# Substitutions in a nanobody against a Lactiplantibacillus protein

The surface covered by this nanobody was a patch of loops and adjoining strands on the transport-associated OB type 2 domain-containing protein from Lactiplantibacillus. All structures and binding changes described here were computed, and none was checked by measurement.

Target sequence: MTAKKALRIADNIVLLHAGQVVQSDTAANLYQHPRNQFAARFMGPLNQIDDHTAVRPEHVHLVEQGADGPCYPGQILTSTFMGDHYDTLVQMADYQWHLKTALPYAPATITMTVDSSAILTY

Starting binder sequence: QVQLQESGGGLVQAGGSLRLSCAGSGRSLSTYDLAWFRQAPGKEREFVSSINAAGNSIVYRDSVKGRFTIARDNAANAVYLQMNSLKPEDTAVYYCAAALGTSLKTYWGQGTQVTVSS

Folding the sequences together gives this model.
Amino acid sequence: MTAKKALRIADNIVLLHAGQVVQSDTAANLYQHPRNQFAARFMGPLNQIDDHTAVRPEHVHLVEQGADGPCYPGQILTSTFMGDHYDTLVQMADYQWHLKTALPYAPATITMTVDSSAILTY
Amino acid sequence: QVQLQESGGGLVQAGGSLRLSCAGSGRSLSTYDLAWFRQAPGKEREFVSSINAAGNSIVYRDSVKGRFTIARDNAANAVYLQMNSLKPEDTAVYYCAAALGTSLKTYWGQGTQVTVSS
């Protein structure tokens, strides 16, 4: 298992993996512009779209079927109370996605979209 | 901005029934997920039941399953809570709530008192 390390020096985080610097940046830039998947996952929850793209849970939205643009079908598995929101877990074809929701959901077939400007590419 | 107003609360004997209504105004409720919460004196507000905008995901708090039924009527711009087999522990102010999907903004009604006597 490769060791994970991060150092905070003033306003910067230096992210290390296997003894190498992966990224050195402010927390905001590391979150919004991760250099690779390791950096992206280190900074918070990540919904994988494909091998090279992902999106944060706050940028995934439920839509009616037939919405314009790319749609992602899935099956709601659970909603877990997190104090100020629910973590709603969705089974996708190749991945599981986490949504932040104000209310819980029972298992159901749903359709999602993502904010295209918020897609992380690495 | 959506506004919500509950009605139908009152005093009822244990084992009785009440139907709560929540009317929406200012905006259509059809795109909102809808819910009922309740708050007893000295306690935190707690989730009771929800129904999503599509109507295909309905959740109940375990203690009310089989006794309470949530239903939405988009044509009437309303959501309802049918409460059967009421118990004294169901005594609370009941609140209607509306939220958009993954939005964390929740709109609340004023509440309606339900009192169940033993």

Numbering runs sequentially along each chain and follows no antibody scheme. In the starting model, binder Ala35 and Phe37 lay against target Leu103, and binder Phe47 against target Pro104. Binder Asp33 and Asn52 met target Tyr105, while binder Ser50 and Ser57 hydrogen-bonded to the backbone of the same target loop. Each mutant was built from, and compared with, the best design so far, called the template.

1. Asp33 to Asn, Gly101 to Pro and Leu104 to Val together left the binder holding the target far less tightly, by prediction. In the template, binder Asp33 in CDR1 hydrogen-bonded to target Tyr105. In CDR3, Gly101 grazed target Leu62 and Tyr105, and Leu104 rested on target Thr101. The mutant could not be placed reliably on the target, so the loss could not be traced to any one substitution.

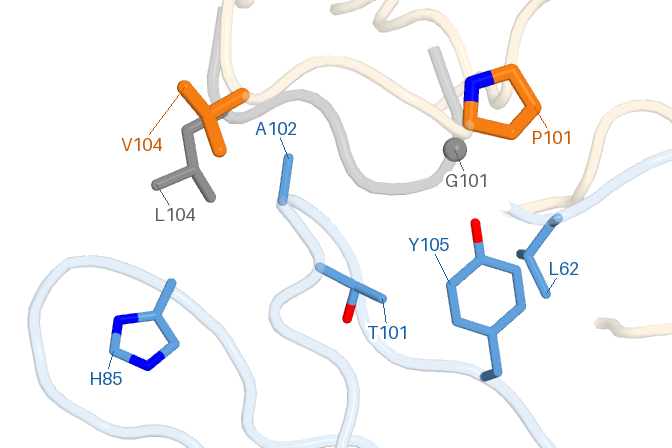
Leu104 to Val and Gly101 to Pro are overlaid on the template's pose near target Leu62, His85, Thr101 and Tyr105, with old side chains gray, new ones orange and target residues blue. These views use one predicted model apiece and draw its polar contacts as dashes; the text follows the consensus of the predictions, so the two can differ.

2. For this binder, Val59 to Trp was predicted to hinder binding severely. This CDR2 valine had fitted against target Pro104, Tyr105 and Ala106, and with tryptophan no convincing complex emerged. The indole ring was probably too large for a position already so close to the target loop.

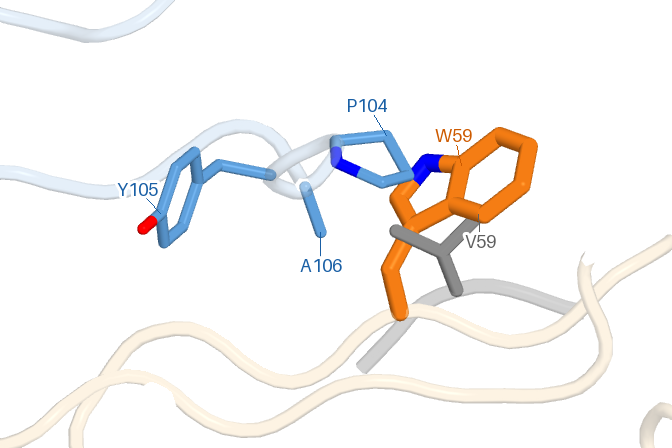
Val59 to Trp is shown with target Pro104, Tyr105 and Ala106.

3. Ser57 to Thr and Ala99 to Met on the binder sent predicted binding far below the template's. Ser57 had hydrogen-bonded to the backbone of target Ala106, and Ala99 in CDR3 had lightly touched target Ala102 and Leu103. Added bulk at either site may have crowded the loop, but the mutant's position was too uncertain to tell.

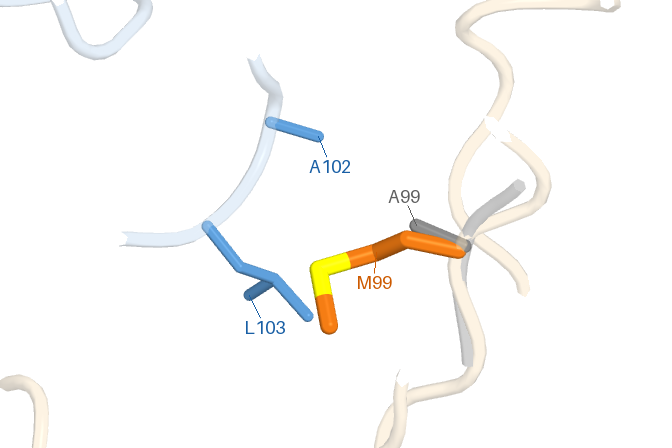
Ala99 to Met is overlaid on the template's pose beside target Ala102 and Leu103.

4. Ser57 to Pro was expected to leave the binder attached about as tightly as before. The binder adopted a different pose, in which proline lay against target Leu62, Val63 and Glu64, replacing the serine's hydrogen bond to target Ala106. The new contacts may have offset the lost one. The substitution was not kept.

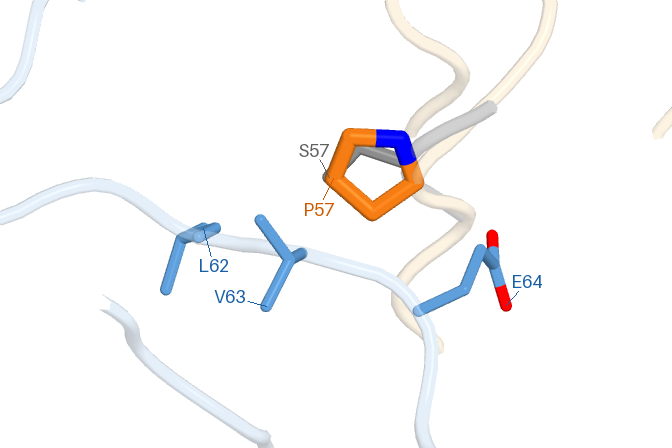
Ser57 to Pro is shown near target Leu62, Val63 and Glu64, with the old binder overlaid on the new pose.

5. For this binder, Ile58 to Pro greatly hindered modelled binding. Ile58 in CDR2 had only brushed target Ala106, yet the mutant had no dependable placement. Proline restricts the backbone and removes its amide hydrogen, so it may have distorted the segment carrying binder Ser57 and Val59.

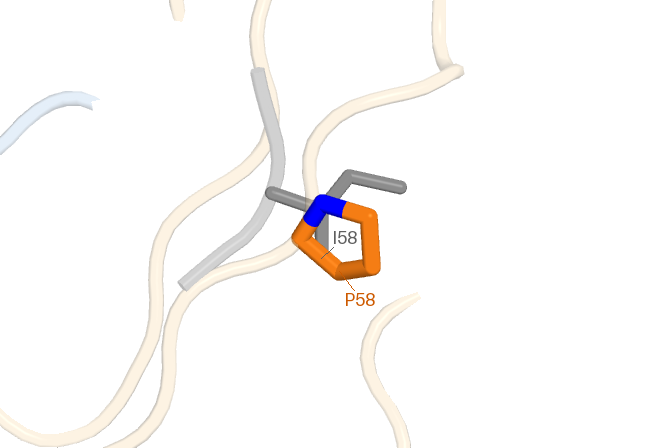
Ile58 to Pro is shown with no target residue near enough to draw.

6. Leu34 to Pro and Asn56 to Ser brought predicted binding down relative to the template. Leu34 in CDR1 had made marginal contact with target Leu103, as had Asn56 in CDR2 with target Ala108 and Thr109. Those slight contacts explained little, and the new ones were uncertain. Proline may have disturbed the binder's own backbone.

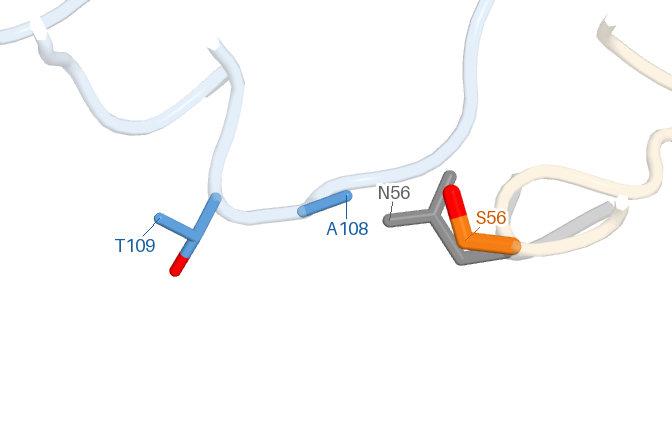
Asn56 to Ser is shown beside target Ala108 and Thr109.

7. Asn52 to Tyr left the binder with a much weaker predicted hold on the target. This CDR2 asparagine had sat against the ring of target Tyr105, and the mutant gave no trustworthy arrangement. Aromatic rings can stack favorably, but there was probably too little room here for a second one.

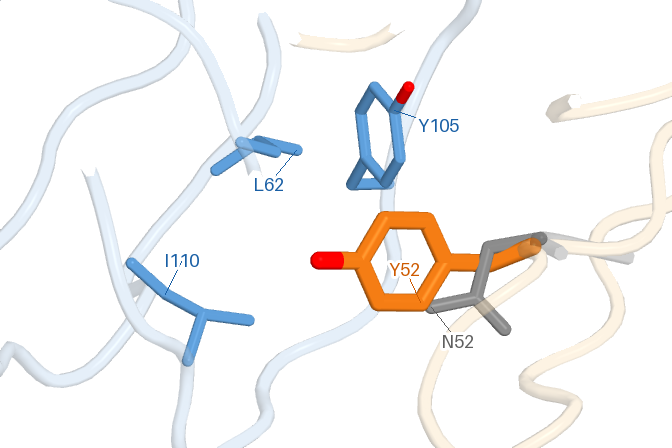
Asn52 to Tyr is shown with target Leu62, Tyr105 and Ile110.

8. For this binder, Ser57 to Thr with Thr102 to Phe was computed to hinder binding greatly. Ser57 had bonded to the backbone of target Ala106, and Thr102 in CDR3 had leaned on target His61. The mutant's contacts could not be established. Both mutants carrying Thr57 had now fared badly, which cast suspicion on its extra methyl group without isolating it.

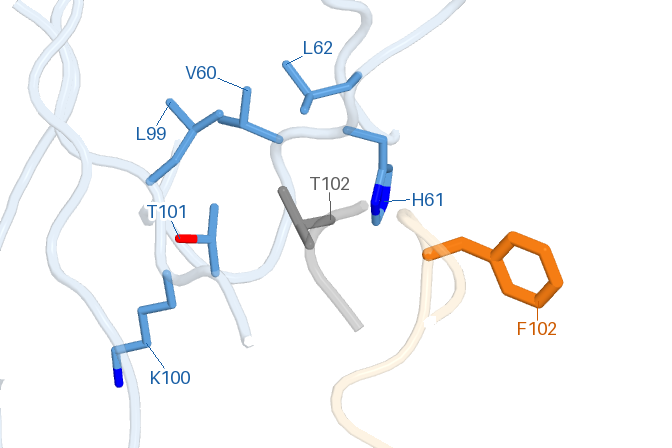
Thr102 to Phe is overlaid on the template's pose near target His61, Leu62, Lys100 and Thr101.

9. With Ala53 to Trp, Ala54 to Leu and Ala99 to Asp on the binder, predicted binding fell steeply. In CDR2, Ala53 had lacked a steady partner and Ala54 had just reached target Glu64, while Ala99 had skimmed target Ala102 and Leu103. No clear binding mode remained. Either the bulk in CDR2 or a charge beside nonpolar target residues could have been responsible.

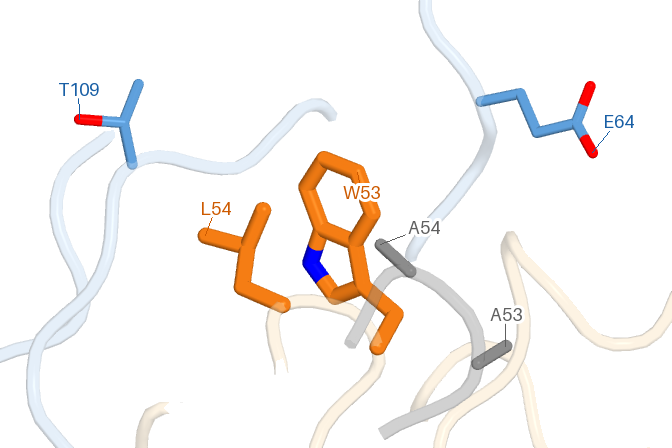
Ala53 to Trp and Ala54 to Leu are shown with target Glu64 and Thr109.

10. Ser28 to Thr and Thr102 to Asn were predicted to leave the binder gripping the target more tightly. Binder position 28 in CDR1 made no lasting target contact before or after, and Asn102 lay against target His61 as threonine had. An amide may suit that polar neighbor, but the contacts did not explain the gain. Both substitutions entered the template.

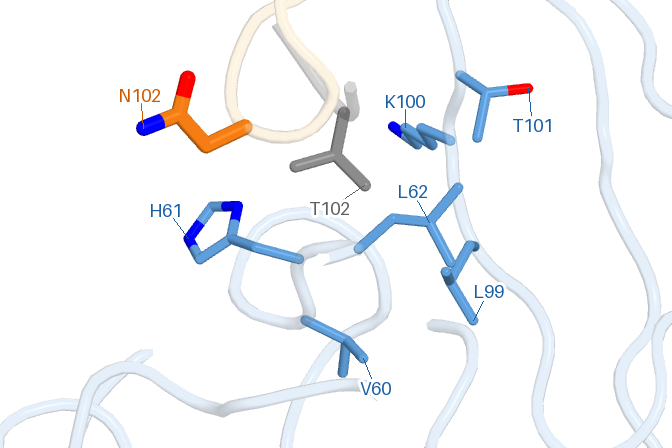
Thr102 to Asn is shown near target His61, Leu62, Lys100 and Thr101.

11. For this binder, Asp33 to Ser, Leu100 to Arg and Thr106 to Phe together helped predicted binding. Ser33 kept the hydrogen bond to target Tyr105 but lost the packing, and binder position 100 in CDR3 still had no steady partner. Also in CDR3, Phe106 settled against target Ala102 and Leu103, where threonine had scarcely reached Ala102. Binder Phe47 and Ser50 gained contact with target Leu103, and binder Leu104 with target His85. Better nonpolar coverage was a plausible cause, though no substitution was isolated. All three were carried forward.

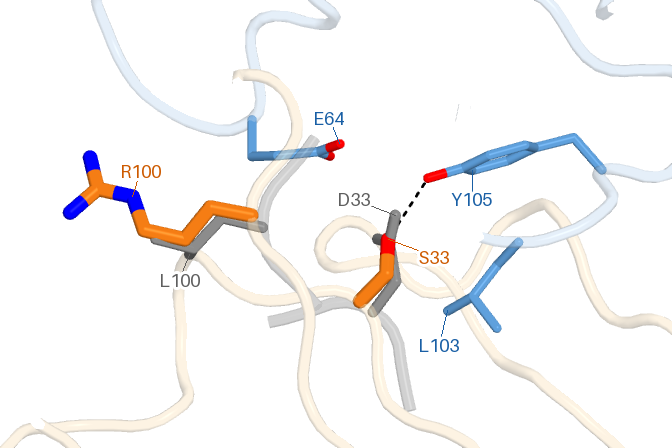
Asp33 to Ser and Leu100 to Arg are shown with target Glu64, Leu103 and Tyr105.

12. Leu34 to Phe, Ser57 to Asp and Gly101 to Tyr put computed binding far below that of the new template. Leu34 had no consistent target contact there, Ser57 bonded to target Ala106, and Gly101 grazed target His61 and Leu62. The mutant could not be positioned with confidence. A carboxylate near the target backbone, or a large ring in place of glycine, might have spoiled the fit.

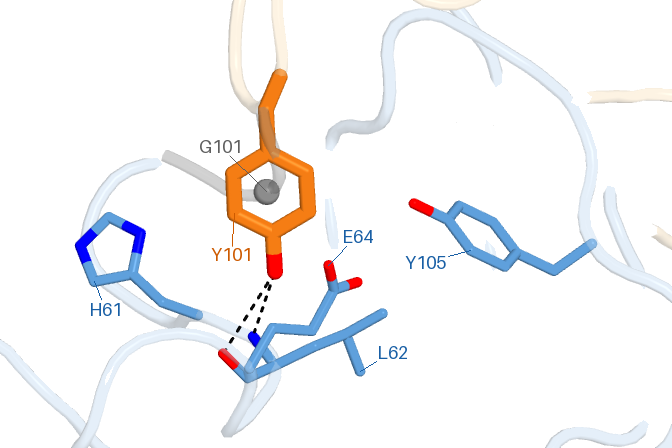
Gly101 to Tyr is shown among target His61, Leu62, Glu64 and Tyr105.

13. Asn56 to Lys, Val59 to Ser and Gly101 to Arg were expected to leave the binder far more loosely attached. In the template, Asn56 hydrogen-bonded to the backbone of target Thr109, Val59 covered target Pro104 through Ala106, and Gly101 lay near target His61 and Leu62. With no reliable model of the mutant complex, lost nonpolar packing could not be separated from the effects of two long, charged side chains.

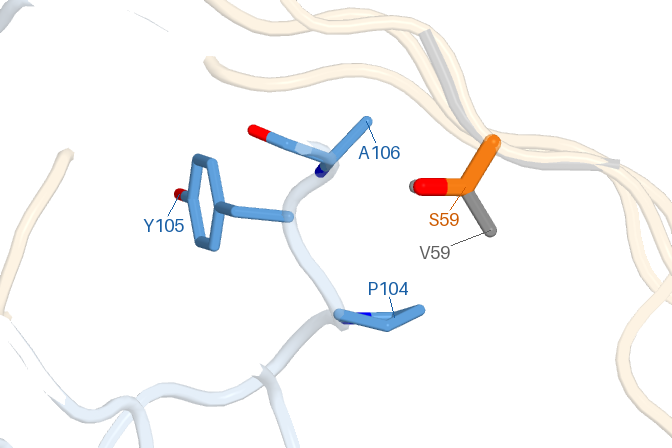
Val59 to Ser is overlaid on the template's pose beside target Pro104, Tyr105 and Ala106.

14. For this binder, Thr31 to Leu, Ser57 to Val and Phe106 to Trp strongly hindered predicted binding. Thr31 in CDR1 had contacted target Gln65, and Phe106 had covered target Ala102 and Leu103. Valine lacks the hydroxyl of Ser57, which had bonded to target Ala106. That loss or the larger side chains may have mattered, but the new interface was unresolved.

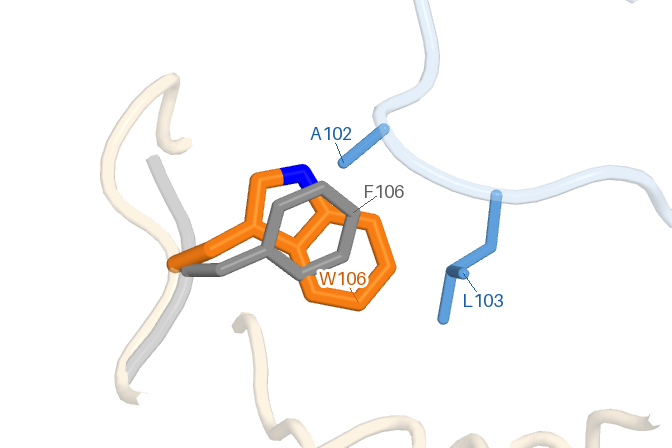
Phe106 to Trp is overlaid on the template's pose beside target Ala102 and Leu103.

15. With Ser33 to Asp, Ile58 to Val and Phe106 to Asp on the binder, predicted binding stayed roughly flat. Asp33 regained packing against target Tyr105, Val58 brushed target Ala106 as isoleucine had, and Asp106 made no steady contact. Binder Ser50 lost its contact with target Leu103, and binder Leu104 with target His85. Binder Asn102 traded target His61 for a hydrogen bond to the backbone of target Lys100. Gains and losses may have cancelled, and the template was unchanged.

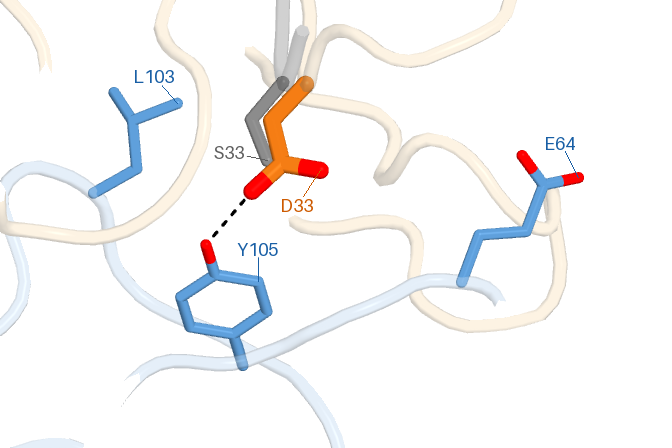
Ser33 to Asp is shown with target Glu64, Leu103 and Tyr105.

16. Phe106 to Ile left the binder holding the target more tightly, by prediction. Ile106 kept the contact with target Ala102 but gave up target Leu103. That leucine also lost binder Phe47 and Ser50 as partners, while gaining binder Ala99. The smaller, branched side chain may have let CDR3 sit more comfortably, although the contacts alone did not account for the gain. The substitution was kept.

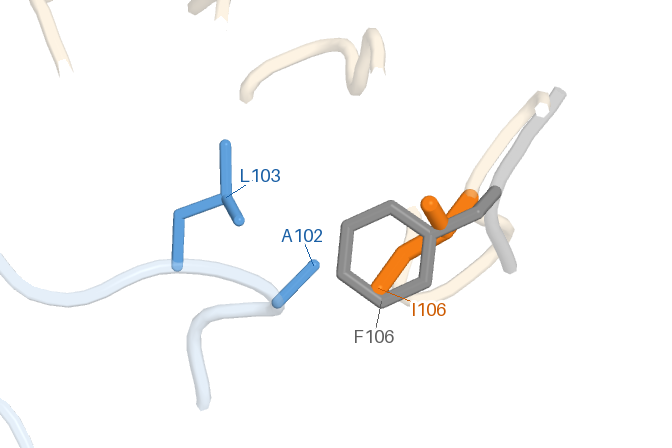
Phe106 to Ile is shown beside target Ala102 and Leu103.

Mutant 16 was the best design overall. It differed from the start by Ser28 to Thr, Asp33 to Ser, Leu100 to Arg, Thr102 to Asn and Thr106 to Ile. Its predicted binding was far better than the starting binder's, and its interface was modelled with moderate confidence.

Final binder sequence: QVQLQESGGGLVQAGGSLRLSCAGSGRTLSTYSLAWFRQAPGKEREFVSSINAAGNSIVYRDSVKGRFTIARDNAANAVYLQMNSLKPEDTAVYYCAAARGNSLKIYWGQGTQVTVSS

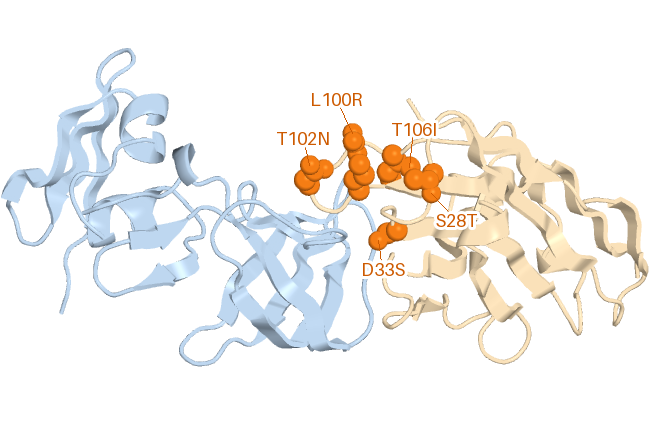
The whole final complex is shown with the target pale blue, the binder pale orange and side chains that differ from the start as orange spheres.

The predictions favored a binder that fitted closely around the target loop from Ala102 to Ala106. Nonpolar binder side chains carried much of this interface: Ala35, Phe37 and Ala99 on target Leu103, Phe47 and a compact Val59 on target Pro104, and Ile106, preferred to phenylalanine, on target Ala102. Small polar binder residues complemented them, with Ser33 and Asn52 at target Tyr105, Asn102 at target His61, and Ser50, Asn56 and Ser57 hydrogen-bonding to the target backbone. Binder Leu104 extended the packing to target His85 and Lys100 through Ala102.

The predictions most clearly disfavored large aromatic rings at binder positions 52 and 59 and proline at 58. Larger side chains at binder positions 99 and 101, and threonine, valine or aspartate at 57, also looked best avoided, although these were only tried alongside other substitutions.